# Mutating a nanobody against a Sordariomycetes EthD domain-containing protein

The target is an EthD domain-containing protein from Sordariomycetes.

Target sequence: MTYSVLIFTYRKPGTTPEQFRAHYESSHVPLIKEIVGKHFPLSHTRRYIHRTVGKAEGTERNAKSPASVLMGTQADFEYDALAELTFPDVGAFQTFFSIAQQPKNAARIAADEEKFLDRSKTSAVIVGETLVATK

Starting nanobody, numbered sequentially along the chain: QVQLQESGGGLVQPGGSLRLSCAASGFTFSDYSMSWVRQAPGEGREWVSSILPGSDLTYYADSVKGRFTIARDNVKNTLYLLMDSLKSDDTAVYYCARSDFLRGYDSWGQGTQVTVSS

In silico complex, binder last:
């Protein structure tokens, strides 16, 4: 049984959605991979909220970068990305976590996050069960 | 202002036990992950254990699994480390730290010395 976590991230104030995506892809994910090596998750999936240039009500942070909302409000989609990290089991996640929590490694990760994230808004949660229906 | 104050260190024989405490103030304690990090003489800091907010999920370094127990009291704003079956390799200054999942450490206590000596 796989073990997954979700991470909701918000771009650093004063940056654009493209700057956020570029840094996440070109710098942050490679840094995590460098730090944890073979203990990198089976997959690290980033899903970026589709945003346009325009004006939006109901959100201060995204007033000029509205989400393409199908249902709900702009306030429901203030995060810029949803990442899912999937591990073979809880033991693999614990090993990954233990490496990331070493103070030298944690400092490197935090320093990189400061370049592109609103770290006050980041949240993460454990996934209970992943079930897939296909065609 | 975030304040973290460790206590409970001391000299103990191999195989002995200690309980460390960390009094926290200046923030909403229950909202944050808390960690113990140790530093042996001449070494860098080494992560020991973390306890996450809410569900009291706990994680341990391989070197302490089965011997150490991390706990928190969100009413008293106190973090604990129960240390059993102590070894000479556990000799270090133990720091209480406020952390967040994968985001590093933003506040540290002054540390408490644990010495395991026969």
């Amino acid at each position: 049984m796989t073990y997954s976590v979700l991470i909701f991230t918000y771009r650093k104030p004063g940056t654009t959605p493209e700057q956020f995506r570029a840094h996440y892809e070109s710098s942050h994910v490679p840094l995590i991979k460098e730090i944890v090596g073979k203990h990198f998750p089976l997959s690290h999936t980033r899903r970026y909220i589709h945003r346009t240039v325009g004006k939006a009500e109901g959100t201060e942070r995204n007033a000029k970068s509205p989400a393409s909302v199908l249902m709900g409000t702009q306030a429901d989609f203030e995060y810029d990305a949803l990442a899912e990290l999937t591990f073979p089991d809880v033991g693999a996640f614990q090993t990954f976590f233990s490496i990331a929590q070493q103070p030298k490694n944690a400092a490197r990760i935090a320093a990189d996050e400061e370049k592109f994230l609103d770290r006050s808004k980041t949240s993460a949660v454990i996934v209970g069960e992943t079930l897939v229906a296909t065609k | 202002q975030v304040q973290l104050q460790e206590s409970g260190g001391g000299l103990v024989q191999p195989g002995g036990s200690l309980r460390l405490s960390c009094a926290a103030s200046g923030f909403t304690f229950s909202d944050y992950s808390m960690s113990w990090v140790r530093q042996a003489p001449g070494e860098g800091r080494e992560w020991v254990s973390s306890i996450l907010p809410g569900s009291d999920l706990t994680y341990y370094a391989d070197s302490v699994k089965g011997r150490f127990t991390i706990a928190r009291d969100n009413v008293k704003n106190t973090l604990y480390l129960l240390m059993d079956s102590l070894k000479s390799d556990d000799t270090a200054v133990y720091y209480c730290a406020r952390s967040d999942f994968l985001r590093g450490y933003d506040s540290w206590g002054q540390g408490t010395q644990v010495t395991v000596s026969s």

All structures and binding effects described here are predictions from a model, and none is an experimental result.

## Step 1: R103A/G104L

R103A/G104L makes the modelled interaction much weaker. In the starting nanobody, R103 of CDR3 lies against target E113, R119 and T122 and forms backbone-mediated hydrogen bonds with R119, despite their like charges. Alanine removes most of that reach, while leucine adds bulk where binder G104 only grazes target A106. The mutant has no reliable predicted placement, and either change could be responsible. The starting sequence remains the current lead.

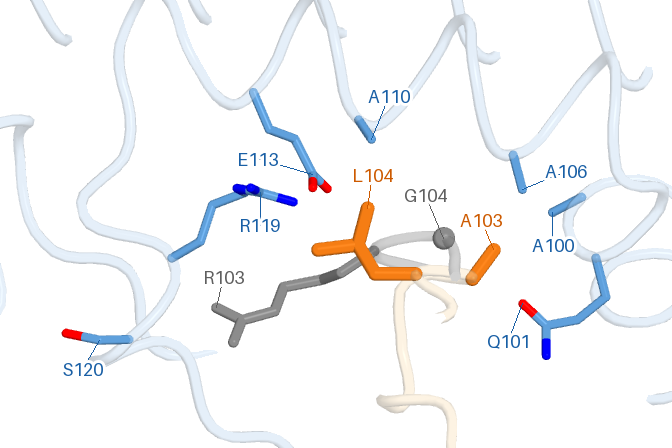
R103A/G104L near target A106, E113 and R119, with old side chains in gray, new ones in orange and target residues in blue. Only one of the repeated predictions is pictured each time, with dashes for its possible hydrogen bonds; the description keeps to bonds found in a majority of the models.

## Step 2: F101V/L102M

With F101V/L102M, the modelled interaction weakens sharply, so the pair is dropped. Binder F101 covers a hydrophobic patch formed by target I7, F93, F97 and A124, and its CDR3 neighbour L102 rests on target F96. Valine probably covers less of this surface than a phenyl ring does, but no dependable complex emerges, and its effect cannot be separated from that of the methionine.

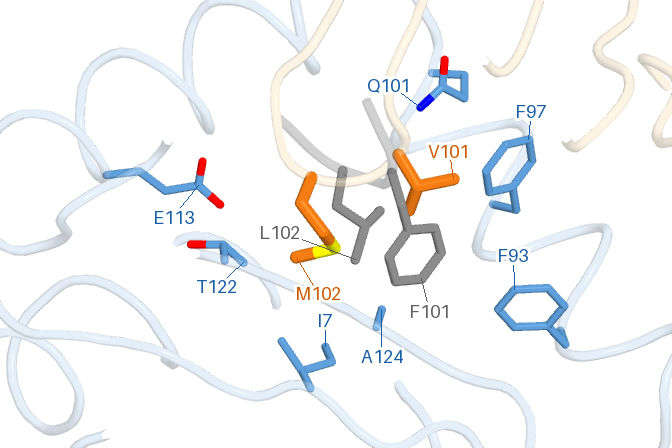
F101V/L102M beside target I7, F93, F97 and A124.

## Step 3: S99L/D100H

S99L/D100H gives a far weaker modelled interaction than the current lead and is discarded. Both original CDR3 residues only brush target Q101, and the mutant cannot be placed with confidence, so contacts do not explain the loss. Larger side chains might disturb the shape of the loop.

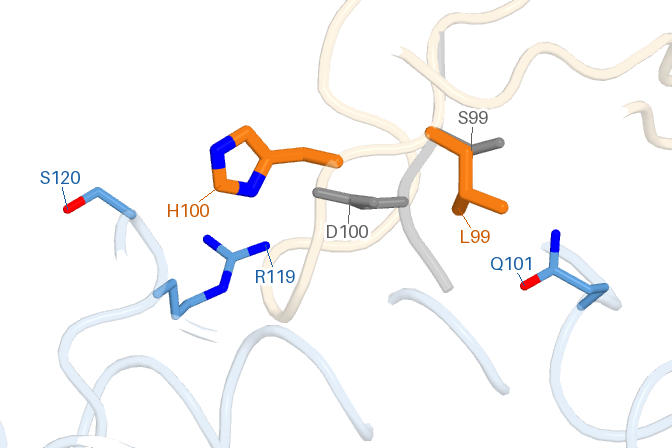
S99L/D100H laid onto the earlier design's pose, with target Q101, R119 and S120.

## Step 4: S99A/D106R

The modelled interaction gets much weaker with S99A/D106R, and the current lead stays. Binder S99 hardly reaches target Q101, and binder D106 has no lasting target contact. Losing a hydroxyl or reversing a charge could alter how CDR3 folds, though without a trustworthy mutant complex that is only a guess.

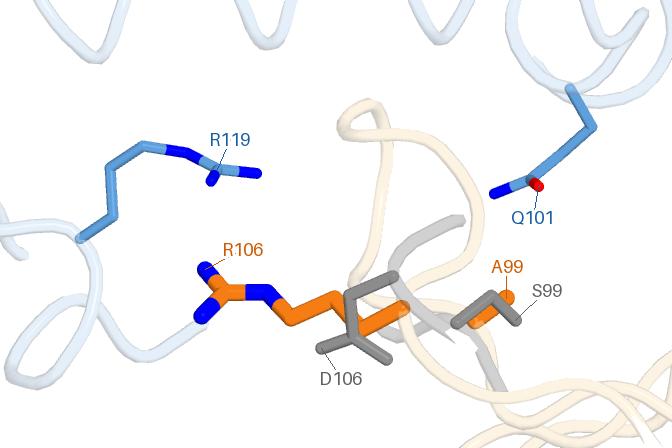
S99A/D106R with target Q101 and R119.

## Step 5: R103E/Y105N

R103E/Y105N greatly weakens the modelled interaction and is not kept. Binder Y105 hydrogen-bonds to the backbone of target Q101 and leans on target P103 and A106, an arrangement that the shorter asparagine would struggle to reproduce. Glutamate at binder 103 might suit target R119, but it could also repel target E113. The mutant's placement is too uncertain to test either idea.

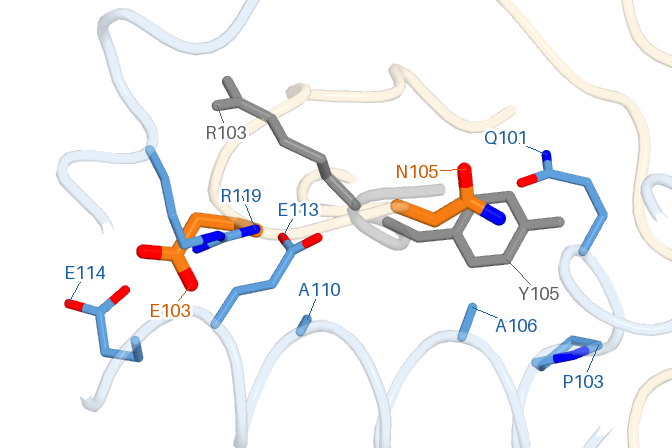
R103E/Y105N superimposed on the earlier design's pose, near target Q101, P103, E113 and R119.

## Step 6: L102F/Y105P

After L102F/Y105P, the modelled interaction is far weaker, leaving the current lead in place. Phenylalanine enlarges the side chain that meets target F96. Proline removes the ring and hydroxyl of binder Y105 and restricts the backbone as well. No convincing bound arrangement is predicted, and both mutations may contribute.

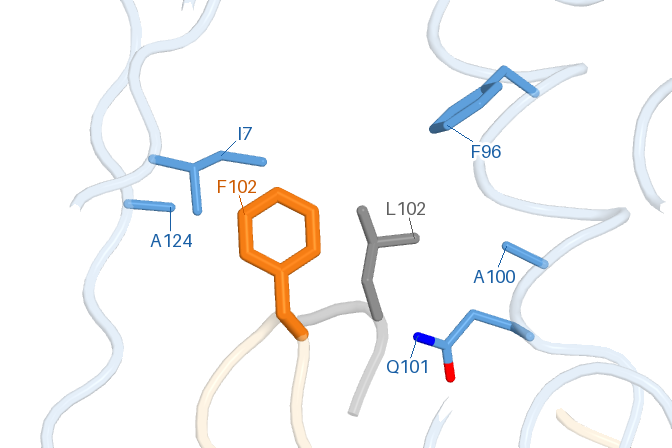
L102F among target I7, F96, A100 and A124.

## Step 7: S35H/Y105F

S35H/Y105F leaves the modelled interaction much weaker, so neither mutation is carried forward. Phenylalanine keeps the ring of binder Y105 but lacks the hydroxyl for bonding to the target Q101 backbone. In CDR1, histidine may crowd a spot where the small S35 just reaches that same target residue. Both explanations are tentative because the mutant finds no clear position on the target.

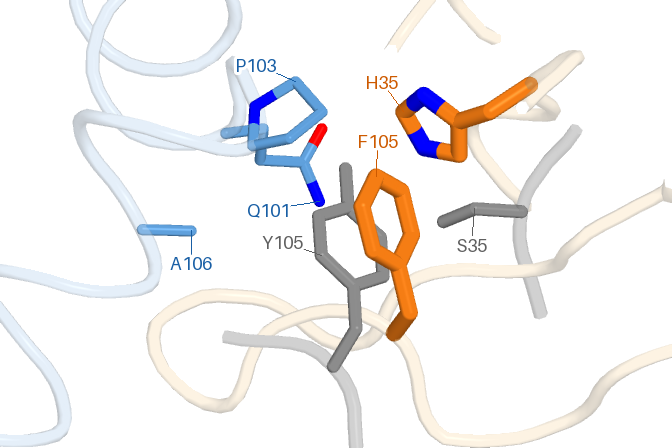
S35H/Y105F near target Q101, P103 and A106.

## Step 8: L57Y/L102F

The modelled interaction gets weaker with L57Y/L102F, and the pair is set aside. In CDR2, tyrosine touches target I126 just as leucine does. Binder residue 102, however, moves from target F96 to I7 and A124, and binder F101 loses A124, which suggests that the adjacent rings compete for one patch. The hydrogen bond from binder S50 to target Q101 also disappears, as does the packing of binder R103 against target E113.

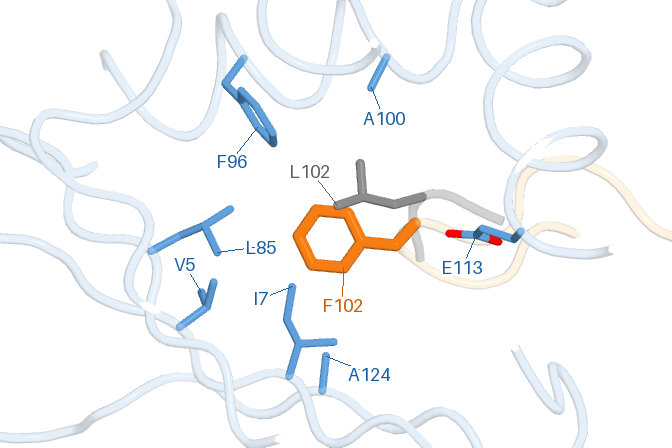
L102F with target I7, L85, F96 and A124.

## Step 9: L57P/F101V

L57P/F101V weakens the modelled interaction, so the current lead is still the starting nanobody. Proline retains the contact with target I126. Valine keeps target F97 and gains a backbone hydrogen bond to target Q101, but gives up I7, F93 and A124. Binder L102 shifts from target F96 to I7, and binder S50 loses its bond to target Q101. Thinner hydrophobic coverage is a plausible cause, although the proline may have its own cost.

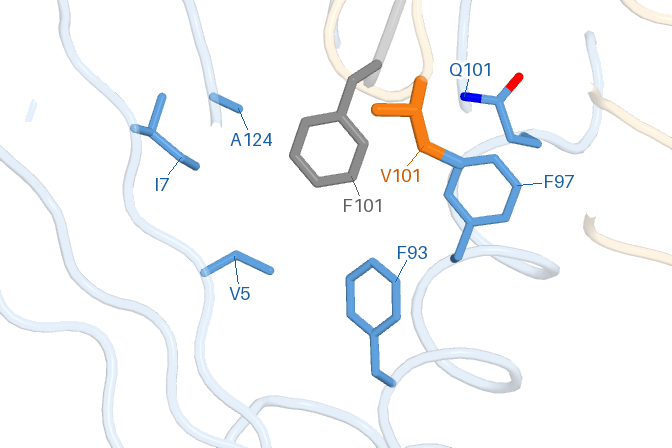
F101V near target I7, F93, F97, Q101 and A124.

## Step 10: D31S/D100P

D31S/D100P makes the modelled interaction much stronger, and this variant becomes the current lead. Binder position 31 in CDR1 has no persistent target contact before or after, and position 100 loses its faint touch on target Q101. The gain in packing is binder L102 reaching target F97, which seems too little to explain so large a change. Proline may steady CDR3 in a useful shape, or removing two negative charges may help. Neither mutation is tested alone.

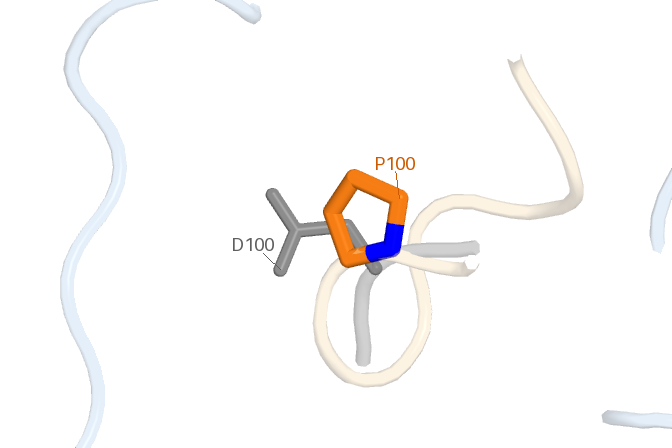
D100P, with no target residue close enough to be drawn.

## Step 11: L52M/R103F

With L52M/R103F, the modelled interaction grows stronger, and both mutations join the current lead. In CDR2, the flexible methionine settles against target F97, which leucine only grazes. Binder residue 103 gives up its salt bridge to target E113 and its hydrogen bonds with R119 and T122, and the new ring lies on F96, F97 and A100 of the target helix.

The rest of CDR3 adjusts. Binder F101 leaves target F93, F97 and A124 for R119, and the backbone of binder G104 gains a hydrogen bond to target Q101. Nonpolar packing around the helix plausibly outweighs what is lost, but the credit belongs to the pair.

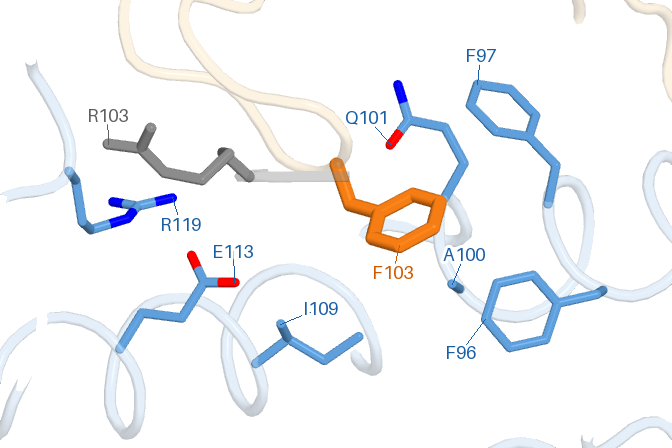
R103F with target F96, F97, A100, E113 and R119.

## Step 12: G104H/Y105L

G104H/Y105L produces a far weaker modelled interaction and is dropped. In the current lead, both positions hydrogen-bond with target Q101, and binder Y105 also rests against target Q101 and P103. Leucine cannot supply the tyrosine's hydroxyl, and histidine may not tolerate a backbone shape open to glycine. The model offers no reliable complex to confirm this.

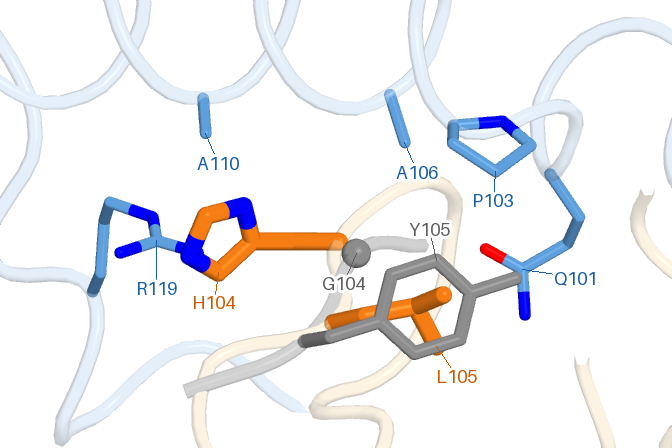
G104H/Y105L beside target Q101, P103 and A106.

## Step 13: S33G/G54S

The modelled interaction gets stronger with S33G/G54S, making this the current lead. Neither binder position 33 in CDR1 nor 54 in CDR2 holds a steady target contact before or after, so the contacts give no explanation. Adding a glycine to one loop and removing one from another could change their preferred shapes.

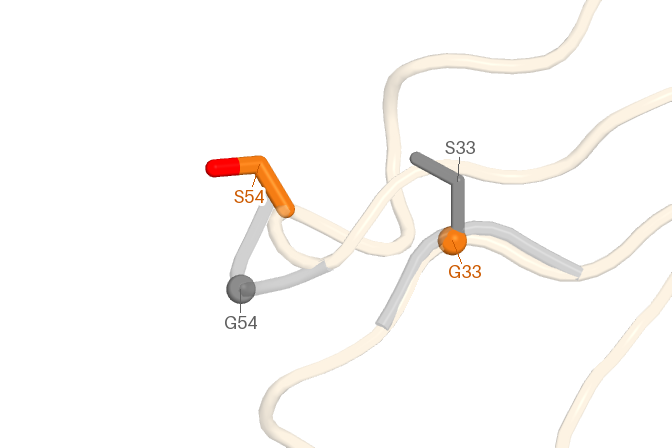
S33G/G54S, with no target residue near enough to appear.

## Step 14: L57R/Y105G

L57R/Y105G weakens the modelled interaction severely, and the current lead stands. Arginine brings a charge to the position that touches the hydrophobic target I126. Glycine deletes the whole side chain that binder Y105 presents to target Q101 and P103. Either could be costly, and the mutant's position on the target is unresolved.

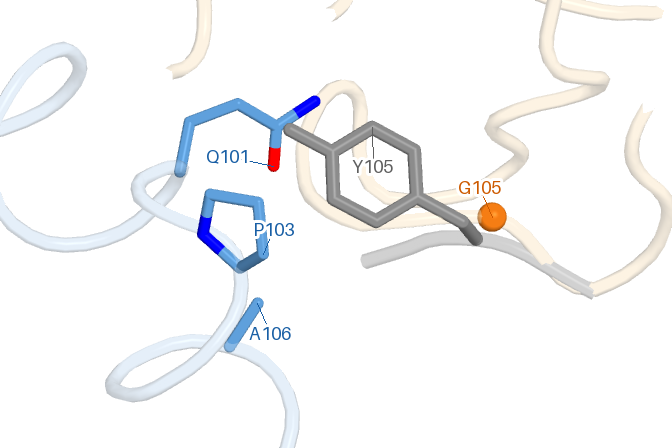
Y105G laid onto the earlier design's pose, with target Q101, P103 and A106.

## Step 15: F103R/Y105H

With F103R/Y105H, the modelled interaction becomes much weaker, so the pair is not kept. Binder residue 103 leaves target F96, F97 and A100 for E113, L117 and T122, forming a salt bridge with E113, while binder F101 swings from target R119 back to I7, F93 and F97. Histidine only skims target Q101 and A106, without the tyrosine's hydrogen bond. Backbone bonds from binder W47 to target Q102 and from binder G104 to target Q101 vanish too. The grip on this stretch of the target appears to loosen, though this step alone cannot say which mutation matters more.

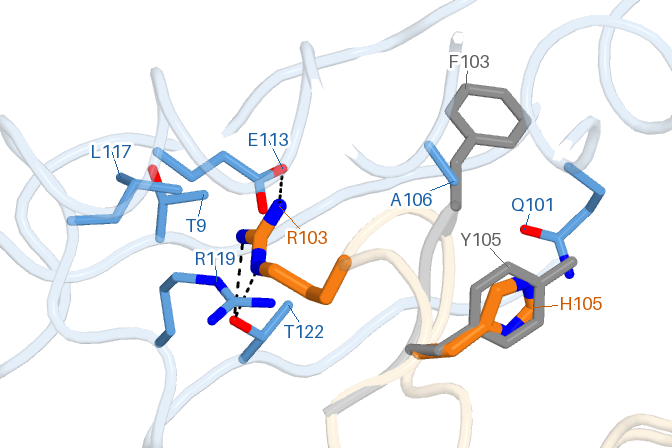
F103R/Y105H with the old binder laid onto the new pose, near target Q101, A106, E113, L117 and T122.

## Step 16: M52E/F103I

M52E/F103I results in a much weaker modelled interaction and is discarded. Glutamate loses the contact that binder M52 makes with target F97, as might be expected of a charged group facing an aromatic surface. Isoleucine keeps target F97 and A100 but trades F96 for Q101 and A106. Binder S50 also loses its hydrogen bond to target Q101. The glutamate is a reasonable suspect, but the missing ring may matter as well.

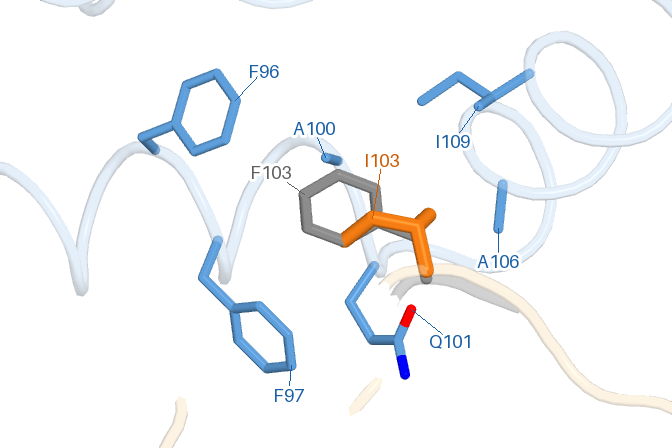
F103I among target F96, F97, A100, Q101 and A106.

## Step 17: G33S/F103R

G33S/F103R leaves the modelled interaction about the same, and the current lead keeps G33 and F103. Binder residue 33 still has no stable target contact. Arginine returns to target E113, L117 and T122, binder F101 returns to the hydrophobic patch, and the backbone bonds of binder W47 and G104 are lost, all as in step 15.

Here that rearrangement comes with no clear penalty, so CDR3 seems to have two workable arrangements. The comparison points to Y105H as the likely problem in step 15, with the caveat that the two variants also differ at position 33.

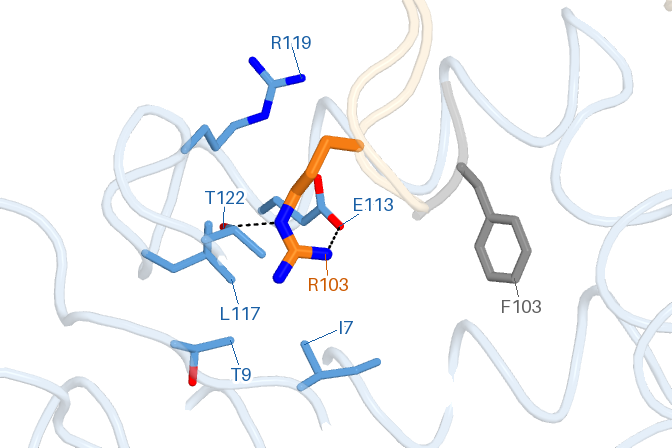
F103R with the old binder superimposed on the new pose, beside target E113, L117, R119 and T122.

## Step 18: S99I/Y105I

The modelled interaction gets far weaker with S99I/Y105I, and the current lead is unchanged. Binder residue 99 remains at the fringe of target Q101, while isoleucine at 105 loses the tyrosine's hydrogen bond and its packing against target Q101 and P103. Binder W47 and S50 lose their bonds to target Q102 and Q101, respectively. Binder P100 picks up target R119 as binder F101 moves from there to T122, but this apparently does not compensate.

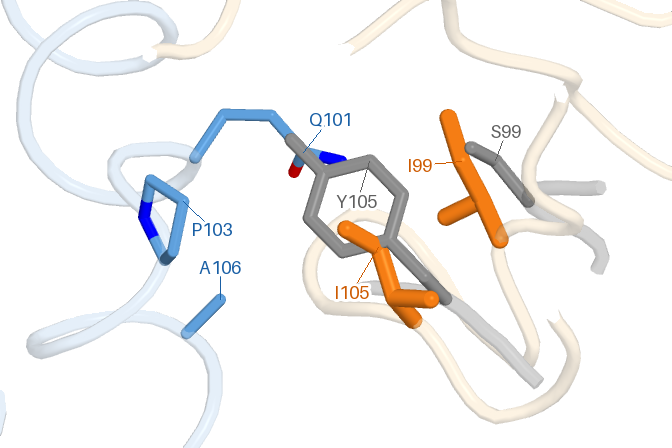
S99I/Y105I near target Q101, P103 and A106.

## The resulting nanobody

The best design overall is the lead from step 13, carrying D31S/S33G/L52M/G54S/D100P/R103F. Its modelled interaction is much stronger than that of the starting nanobody, and its interface is predicted with confidence.

Final sequence: QVQLQESGGGLVQPGGSLRLSCAASGFTFSSYGMSWVRQAPGEGREWVSSIMPSSDLTYYADSVKGRFTIARDNVKNTLYLLMDSLKSDDTAVYYCARSPFLFGYDSWGQGTQVTVSS

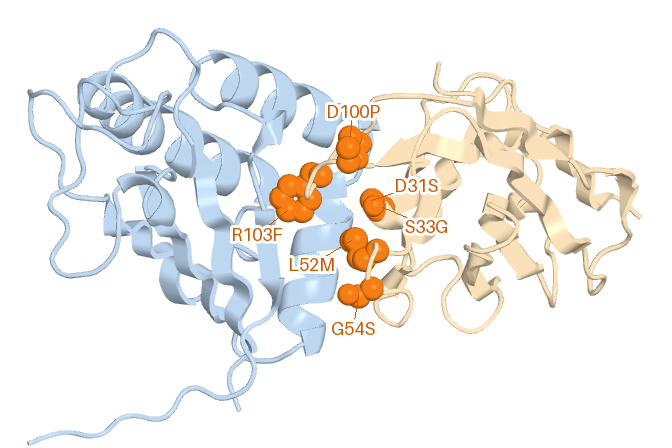
The whole final complex, with the target in pale blue, the binder in pale orange and side chains that differ from the start as orange spheres.

## What this target wants from a binder

The predictions favor nonpolar and aromatic coverage of the target helix bearing F93, F96, F97 and A100. Binder W47, Y59, M52 and F103 gather around target F97. Around them, binder L57 meets target I126, binder L102 meets target I7, and binder F101 lies along target R119. Framework R45 covers target P103. Binder R45, W47, S50 and Y59 are never mutated, so their importance is inferred from contacts alone.

They also favor hydrogen bonding around target Q101, supplied by binder S50, G104 and Y105. Tyrosine at 105 is the clearest preference, probably because it offers a ring and a hydroxyl together. Every variant replacing it has a much weaker modelled interaction, although each carries a second mutation. Binder position 103 is more accommodating, accepting phenylalanine against the helix or arginine toward target E113.

Away from direct contact, the predictions favor binder S31 with P100, and G33 with S54, each supported only as a pair. With the same caution about paired mutations, they argue against replacing binder S99, shrinking F101 to valine, enlarging L102 to phenylalanine, adding bulk at G104, or placing a charge at 52 or 57, where the binder faces hydrophobic target residues.